# Fitting a nanobody to a bacterial STAS/SEC14 protein

A phenylalanine juts from a helix of the STAS/SEC14 domain-containing protein of Nitriliruptor sp. Around it lies a mostly helical patch of leucines and alanines, bordered by charged residues. This patch was the target for a nanobody.

Target sequence: MEGTSMMRRLEKSHDKVIGYSLSGEVTDDEYTQLASELRDEIAKHDAIRVLFRLSDLKLSSFFTALDERLSFLRENRDDVERVAVVTDDTATQLLSKAAQAGPVELQTFSSDDESKAWAWLE

Starting nanobody: QVQLQESGGGLVQAGSSLRLACAATGSISNLVLLGWYRQAPGKQRGMVAIILGKSYPIYADSVKGRFTISRDNAKNTVYLQMNSLKPEDTATYYCHAVKLIETEIRNDVEQYWGQGTQVTVSS

Computed backbone of the complex, before any changes:
Amino acid sequence: MEGTSMMRRLEKSHDKVIGYSLSGEVTDDEYTQLASELRDEIAKHDAIRVLFRLSDLKLSSFFTALDERLSFLRENRDDVERVAVVTDDTATQLLSKAAQAGPVELQTFSSDDESKAWAWLE
Amino acid sequence: QVQLQESGGGLVQAGSSLRLACAATGSISNLVLLGWYRQAPGKQRGMVAIILGKSYPIYADSVKGRFTISRDNAKNTVYLQMNSLKPEDTATYYCHAVKLIETEIRNDVEQYWGQGTQVTVSS
Repeated sequence: MEGTSMMRRLEKSHDKVIGYSLSGEVTDDEYTQLASELRDEIAKHDAIRVLFRLSDLKLSSFFTALDERLSFLRENRDDVERVAVVTDDTATQLLSKAAQAGPVELQTFSSDDESKAWAWLE
Repeated sequence: QVQLQESGGGLVQAGSSLRLACAATGSISNLVLLGWYRQAPGKQRGMVAIILGKSYPIYADSVKGRFTISRDNAKNTVYLQMNSLKPEDTATYYCHAVKLIETEIRNDVEQYWGQGTQVTVSS
């Protein structure tokens, strides 16, 4: 089954500004690949800024891997300068807003404000 | 349903320590946030310290270096160690939990609050 990837690098990615789209049921292997790709970008650019576009995301698998995502942020907080989360989903909005008080600079945007999210990462 | 039981509040002098505990019981699968907020009279309720997931702590700037949050995941109990207490820490401290709810249509949350425990710090 081609074209069923629930994780996709966004075409607006450039230099140290890297975007991903996550939708549906993102597998543990896809989350592992995402982490590997982000570590590679950190190695290339010393520091990165990341946009996550979340649409129709099934959070059962996301919740299972929540600690892995938070562990990545803790381990790489000096090398991840900004994180933009683009979502209209109430659960991810609440969790992202809570994470804004954490050590990584993070902001949440609605889907209507995605262009503002990209601008904020420049 | 999630039930939150706080303990450990009280009246202490400035410079003292207190340890709060909050036990979560009931339908406690998928608790993605557990921690404390506080509210002083005439103020809005504000975050003090929370744990995202199992072990990711977040602190308000006003308490960093003085307060330590920890979570015992086997007991679903969160602890707040409050050192070097100041009169401005006087507030009702509320345990807060967020449970992730997934339906076929959307993701949602259920938010739970304890009844609060009073912490009073005299000079």

Every structure and binding effect here was computed with a model, and none was measured. Residues are numbered sequentially along each chain, not by an antibody scheme. Each mutant was built on the running best, initially the starting nanobody, and compared with it.

## 1. Positions 32, 100 and 107

The first mutant changed valine 32 to asparagine, leucine 100 to methionine and asparagine 107 to tyrosine. Val32 in CDR1 had touched target Phe63 and Leu95, while in CDR3, Leu100 met target Leu59 and Phe63, and Asn107 hydrogen-bonded to the target's backbone.

If these mutations were made, binding would be expected to suffer severely. The model found no reliable pose. A polar group among greasy residues and the loss of Asn107's hydrogen bonding were both plausible causes.

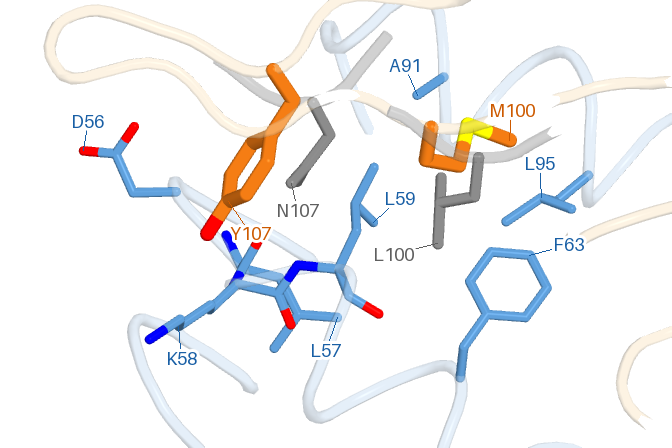
Asn107 to tyrosine and Leu100 to methionine near target Leu59 and Phe63, with old side chains gray, new ones orange and target residues blue. The close-ups each come from a single predicted structure, whose polar contacts are dashed; the discussion ignores those that don't recur across predictions.

## 2. Positions 56 and 98

Next came tyrosine 56 to tryptophan and valine 98 to proline. Tyr56 in CDR2 had rested against target Leu70, Arg74 and Pro103, and Val98 against target Leu94.

The pair was predicted to impair binding. Both new residues kept the old contacts, and tryptophan also reached target Leu73, though binder Val32 lost target Leu95. Proline may have strained the base of CDR3, but the contacts alone did not explain the decline.

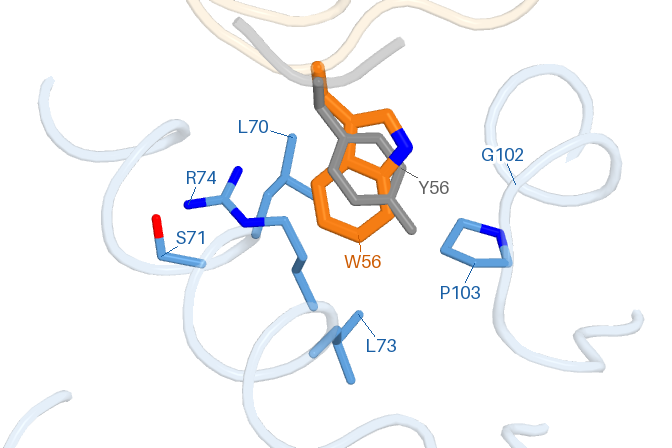
Tyr56 to tryptophan beside target Leu70, Leu73, Arg74 and Pro103.

## 3. Positions 53, 104 and 111

This mutant took glycine 53 to arginine, glutamate 104 to glutamine and glutamine 111 to phenylalanine. Gly53 had grazed target Leu66 and Asp67, Glu104 had no steady partner, and Gln111 touched target Leu94.

With these applied, binding was expected to weaken sharply. No dependable complex emerged, perhaps because arginine needed room that the glycine site lacked.

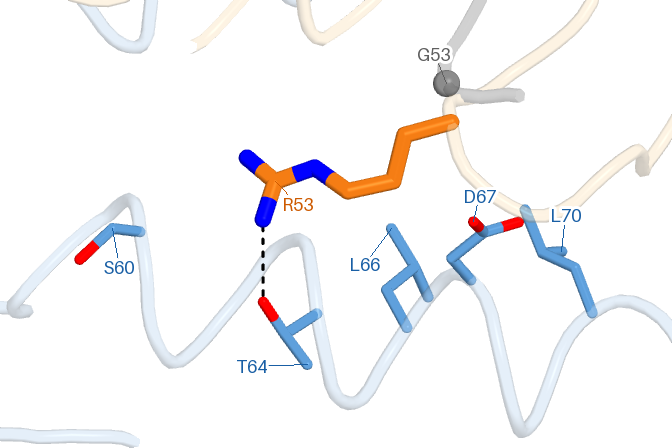
Gly53 to arginine near target Leu66, Asp67 and Leu70.

## 4. Positions 30 and 31

In CDR1, asparagine 30 went to glycine and leucine 31 to arginine. Asn30 had leaned on target Phe63, which Leu31 only brushed.

This pair was worth a look, because it hardly moved predicted binding. Gly30 let go, but Arg31 met target Ser60 and Phe63. Binder Leu33 also reached Phe63 as Val32 withdrew, so the loop seemed to trade contacts evenly.

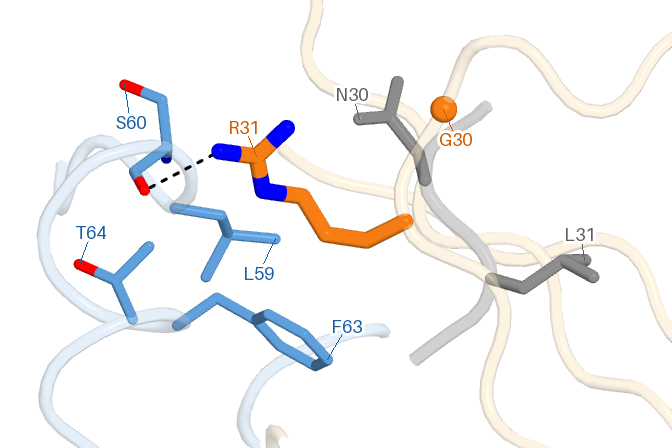
Leu31 to arginine and Asn30 to glycine near target Ser60 and Phe63, with the old binder laid onto the new pose.

## 5. Positions 30, 33 and 100

Here the mutations were asparagine 30 to histidine, leucine 33 to tyrosine and leucine 100 to aspartate. Asn30 and Leu100 had both touched target Phe63, while Leu33 skimmed target Ala98.

The variant was predicted to bind far worse, and the model could not place it confidently. Aspartate was a natural suspect, since burying a charge against hydrophobic side chains is costly.

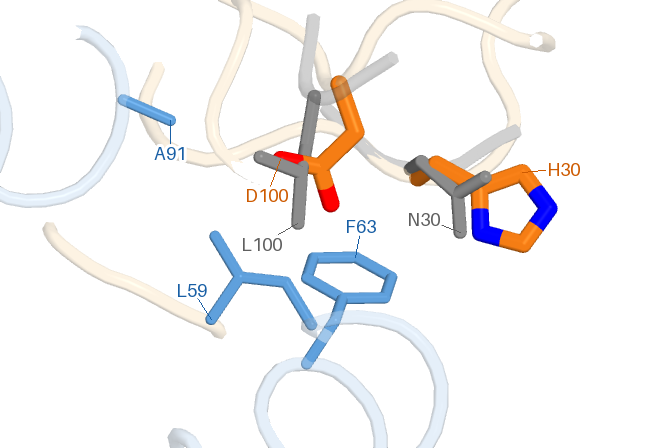
Leu100 to aspartate and Asn30 to histidine near target Leu59 and Phe63, with the variant laid onto the earlier pose.

## 6. Positions 58 and 98

This mutant swapped isoleucine 58 to valine and valine 98 to isoleucine. Ile58 had covered target Ala99, Ala101 and Gly102, and Val98 had met target Leu94.

With both swaps made, computed binding was almost untouched. The shorter Val58 lost target Ala99, while Ile98 kept Leu94. Both stayed branched and hydrophobic, which likely preserved the fit.

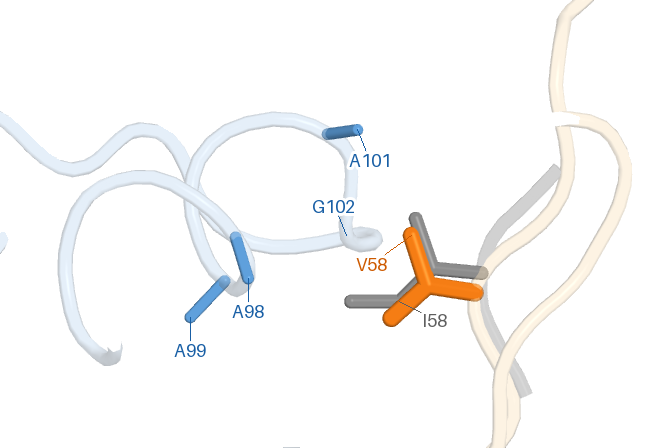
Ile58 to valine beside target Ala98, Ala99, Ala101 and Gly102.

## 7. Positions 31, 102 and 108

Leucine 31 to arginine returned, with glutamate 102 to lysine and aspartate 108 to phenylalanine. Glu102 had touched target Lys58 and Leu59 and hydrogen-bonded to Ser60. Leu31 and Asp108 had only glancing contacts.

The trio badly impaired predicted binding, and it yielded no trustworthy pose. Arg31 had been tolerated in mutant 4, so suspicion fell on the bulky Phe108 or on repulsion between Lys102 and target Lys58.

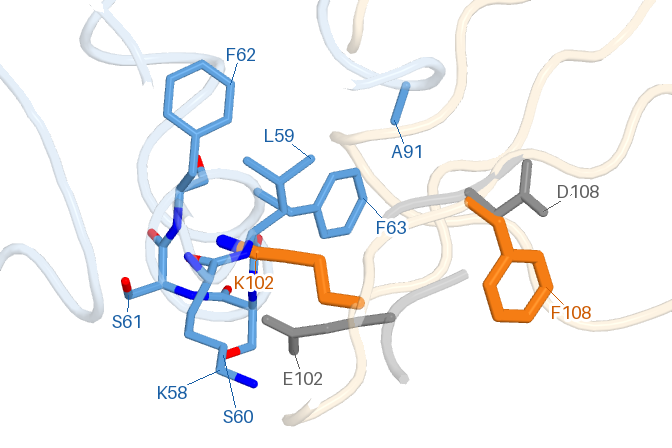
Glu102 to lysine and Asp108 to phenylalanine near target Lys58, Ser60 and Ala91, with the variant laid onto the earlier pose.

## 8. Positions 53, 56 and 58

CDR2 received glycine 53 to aspartate, tyrosine 56 to phenylalanine and isoleucine 58 to leucine. Gly53 had sat near target Asp67, Tyr56 against target Leu70 and Arg74, and Ile58 over target Ala99 and Ala101.

When these were applied, modelled binding weakened. The pose became uncertain. As with arginine earlier, a side chain at 53 may have crowded the interface, although the other mutations could have contributed.

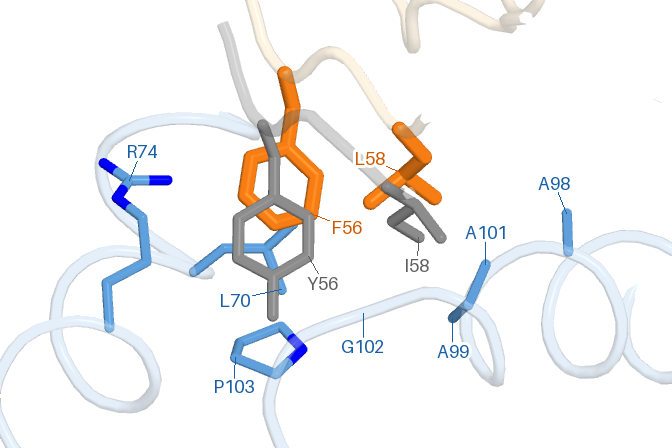
Ile58 to leucine and Tyr56 to phenylalanine near target Leu70, Arg74, Ala99 and Ala101.

## 9. Positions 30 and 52

Asparagine 30 to histidine was paired with leucine 52 to histidine. Asn30 had touched target Phe63, and Leu52 target Ala98 and Ala99.

This one was instructive because predicted binding fell steeply, with no credible pose. A polar ring at 52 may have suited its nonpolar surroundings poorly, but His30 had also appeared in mutant 5 and could not be cleared.

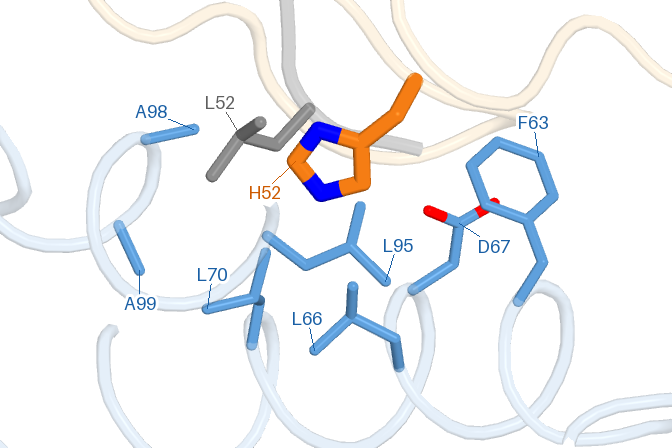
Leu52 to histidine among target Leu66, Leu70, Ala98 and Ala99.

## 10. Positions 50 and 55

The mutations were isoleucine 50 to glutamine and serine 55 to threonine. Ile50 had just reached target Ala98, and Ser55 made a backbone hydrogen bond with target Arg74.

The variant was predicted to bind better, and it became the running best. Both new residues kept the old contacts, while binder Leu33 and Ile58 settled onto target Ala98. The benefit may have been indirect, through a subtle reseating of CDR2.

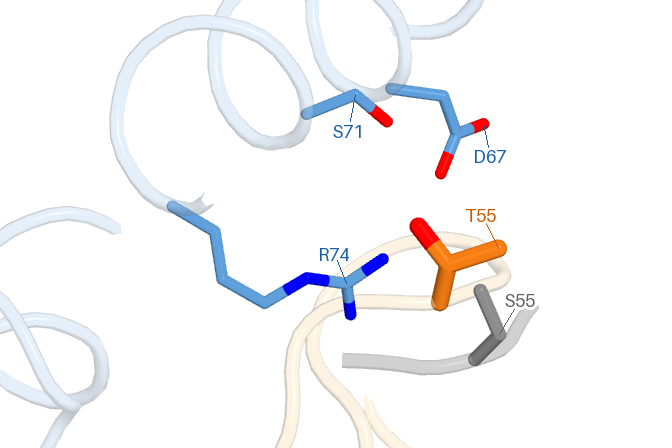
Ser55 to threonine near target Asp67, Ser71 and Arg74.

## 11. Positions 33, 56 and 57

On that background came leucine 33 to aspartate, tyrosine 56 to lysine and proline 57 to tryptophan. Leu33 had touched target Leu95 and Ala98, while Tyr56 and Pro57 both met target Arg74.

If these were made, the model predicted, binding would be gravely compromised. No convincing complex formed. Likely liabilities included an acid on a hydrophobic patch and a lysine beside the target's arginine.

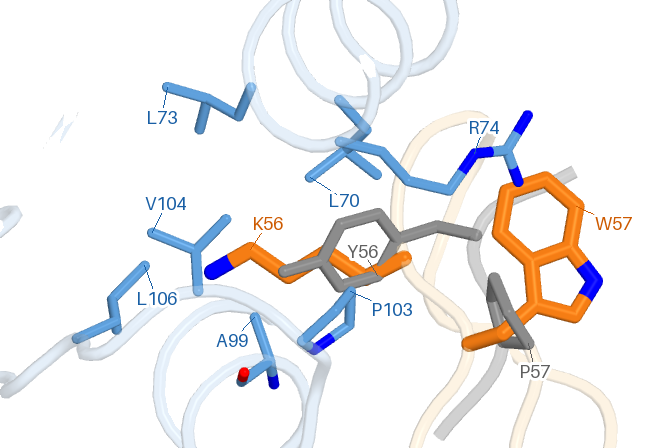
Tyr56 to lysine and Pro57 to tryptophan near target Leu70, Arg74 and Pro103, with the variant laid onto the earlier pose.

## 12. Positions 52 and 56

This mutant changed leucine 52 to tyrosine and tyrosine 56 to asparagine. Leu52 had nestled among target Leu66, Leu70, Leu95 and Ala99, with Tyr56 spanning target Leu70 to Pro103.

The pair severely impaired computed binding and left the pose unresolved. Tyrosine may have overfilled one space while asparagine underfilled the other.

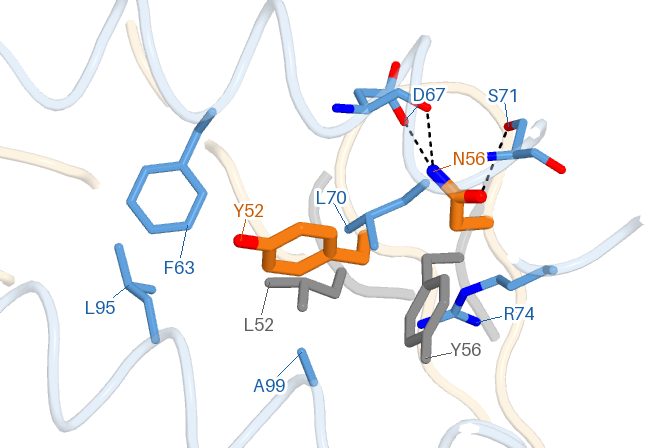
Tyr56 to asparagine and Leu52 to tyrosine near target Leu70, Arg74, Leu95 and Ala99.

## 13. Positions 32, 58 and 108

Next were valine 32 to alanine, isoleucine 58 to leucine and aspartate 108 to threonine. Val32 had touched target Phe63 and Leu95, Ile58 lay on target Ala98 and Ala101, and Asp108 grazed target Ala91.

With these applied, binding was expected to strengthen, so this became the running best. Ala32 kept its partners, Leu58 added target Ala99, and Thr108 stayed peripheral. Binder Tyr59 gained a backbone-to-backbone hydrogen bond with target Ala101, and Leu100 regained target Phe63. A snugger overall fit seemed likely, and Leu58 now looked an unlikely culprit in mutant 8.

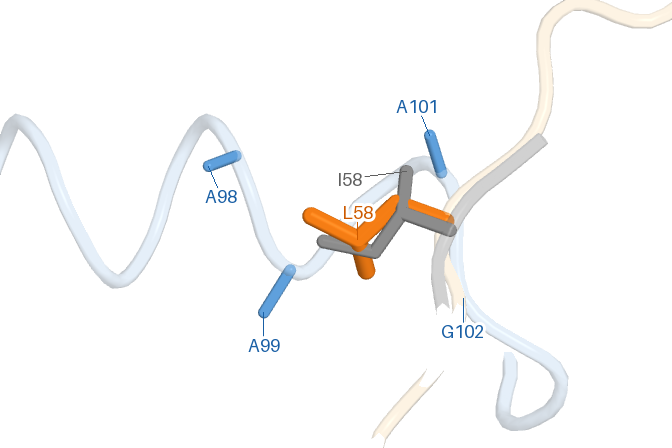
Ile58 to leucine over target Ala98, Ala99, Ala101 and Gly102.

## 14. Positions 59, 100 and 108

This mutant took tyrosine 59 to aspartate, leucine 100 to isoleucine and threonine 108 to serine. Tyr59 had bonded to target Ala101, Leu100 touched target Leu59, Phe63 and Leu95, and Thr108 brushed target Ala91.

The trio was notable for leaving predicted binding about level, and it was not kept. Asp59 retained the bond, presumably because that used only backbone atoms. Ile100 traded target Phe63 for Ala91 while remaining hydrophobic, and Ser108 lost steady contact.

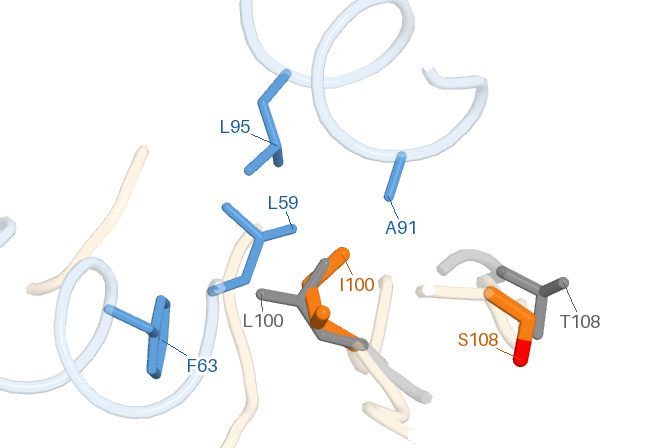
Leu100 to isoleucine and Thr108 to serine near target Leu59, Phe63, Ala91 and Leu95.

## 15. Positions 54 and 102

The mutations were lysine 54 to histidine and glutamate 102 to leucine. Lys54 had touched target Asp67 and made a backbone hydrogen bond with it. Glu102 lay against target Lys58 and hydrogen-bonded to Ser60.

The variant was predicted to bind more tightly and became the running best. His54 kept the backbone bond and added side-chain hydrogen bonding to Asp67. Leu102 gave up hydrogen bonding to rest against target Leu59 and Ser60. Either the new polar link or the greasier contact could have helped.

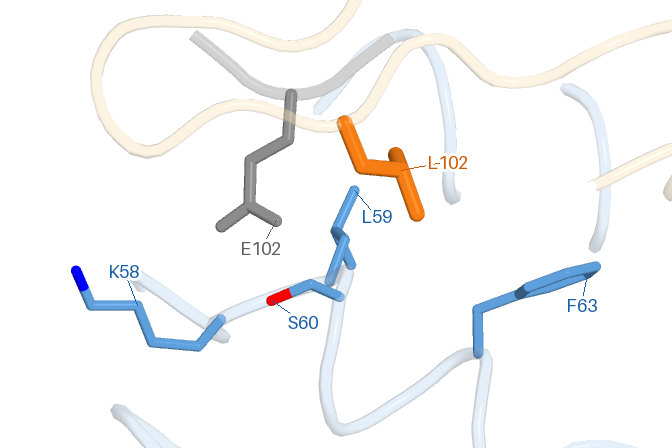
Glu102 to leucine beside target Lys58, Leu59, Ser60 and Phe63.

## What the target wants

The best design overall was mutant 15, which carried Ala32, Gln50, His54, Thr55, Leu58, Leu102 and Thr108. It was predicted to bind far better than the start, with moderate confidence in the modelled interface.

Final nanobody: QVQLQESGGGLVQAGSSLRLACAATGSISNLALLGWYRQAPGKQRGMVAQILGHTYPLYADSVKGRFTISRDNAKNTVYLQMNSLKPEDTATYYCHAVKLILTEIRNTVEQYWGQGTQVTVSS

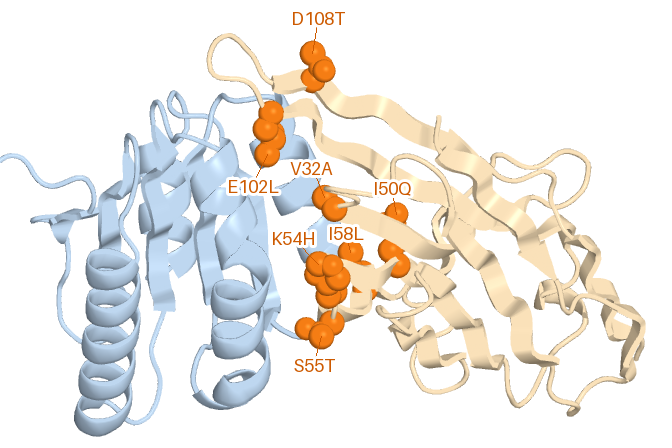
The final complex, with the target pale blue, the binder pale orange and side chains that differ from the start as orange spheres.

The predictions favored nonpolar binder side chains over the target's hydrophobic center. Alanine at 32 and leucine at 100 covered target Phe63 and Leu95, leucines at 33, 52 and 58 met the target's alanine-rich helix end, and valines at 98 and 109 flanked target Leu94. Tyr56 offered a broad ring to target Leu70, Arg74 and Pro103, and Leu102 lay against target Leu59.

At the rim they favored polar links: His54 to target Asp67, backbone hydrogen bonding from positions 55 and 59 to target Arg74 and Ala101, and a salt bridge between Glu104 and target Lys58.

They disfavored mutants with charges at 33, 56 or 100, rings at 52, lysine at 102, or a side chain replacing Gly53. Because mutations always came in groups, each preference remains an inference.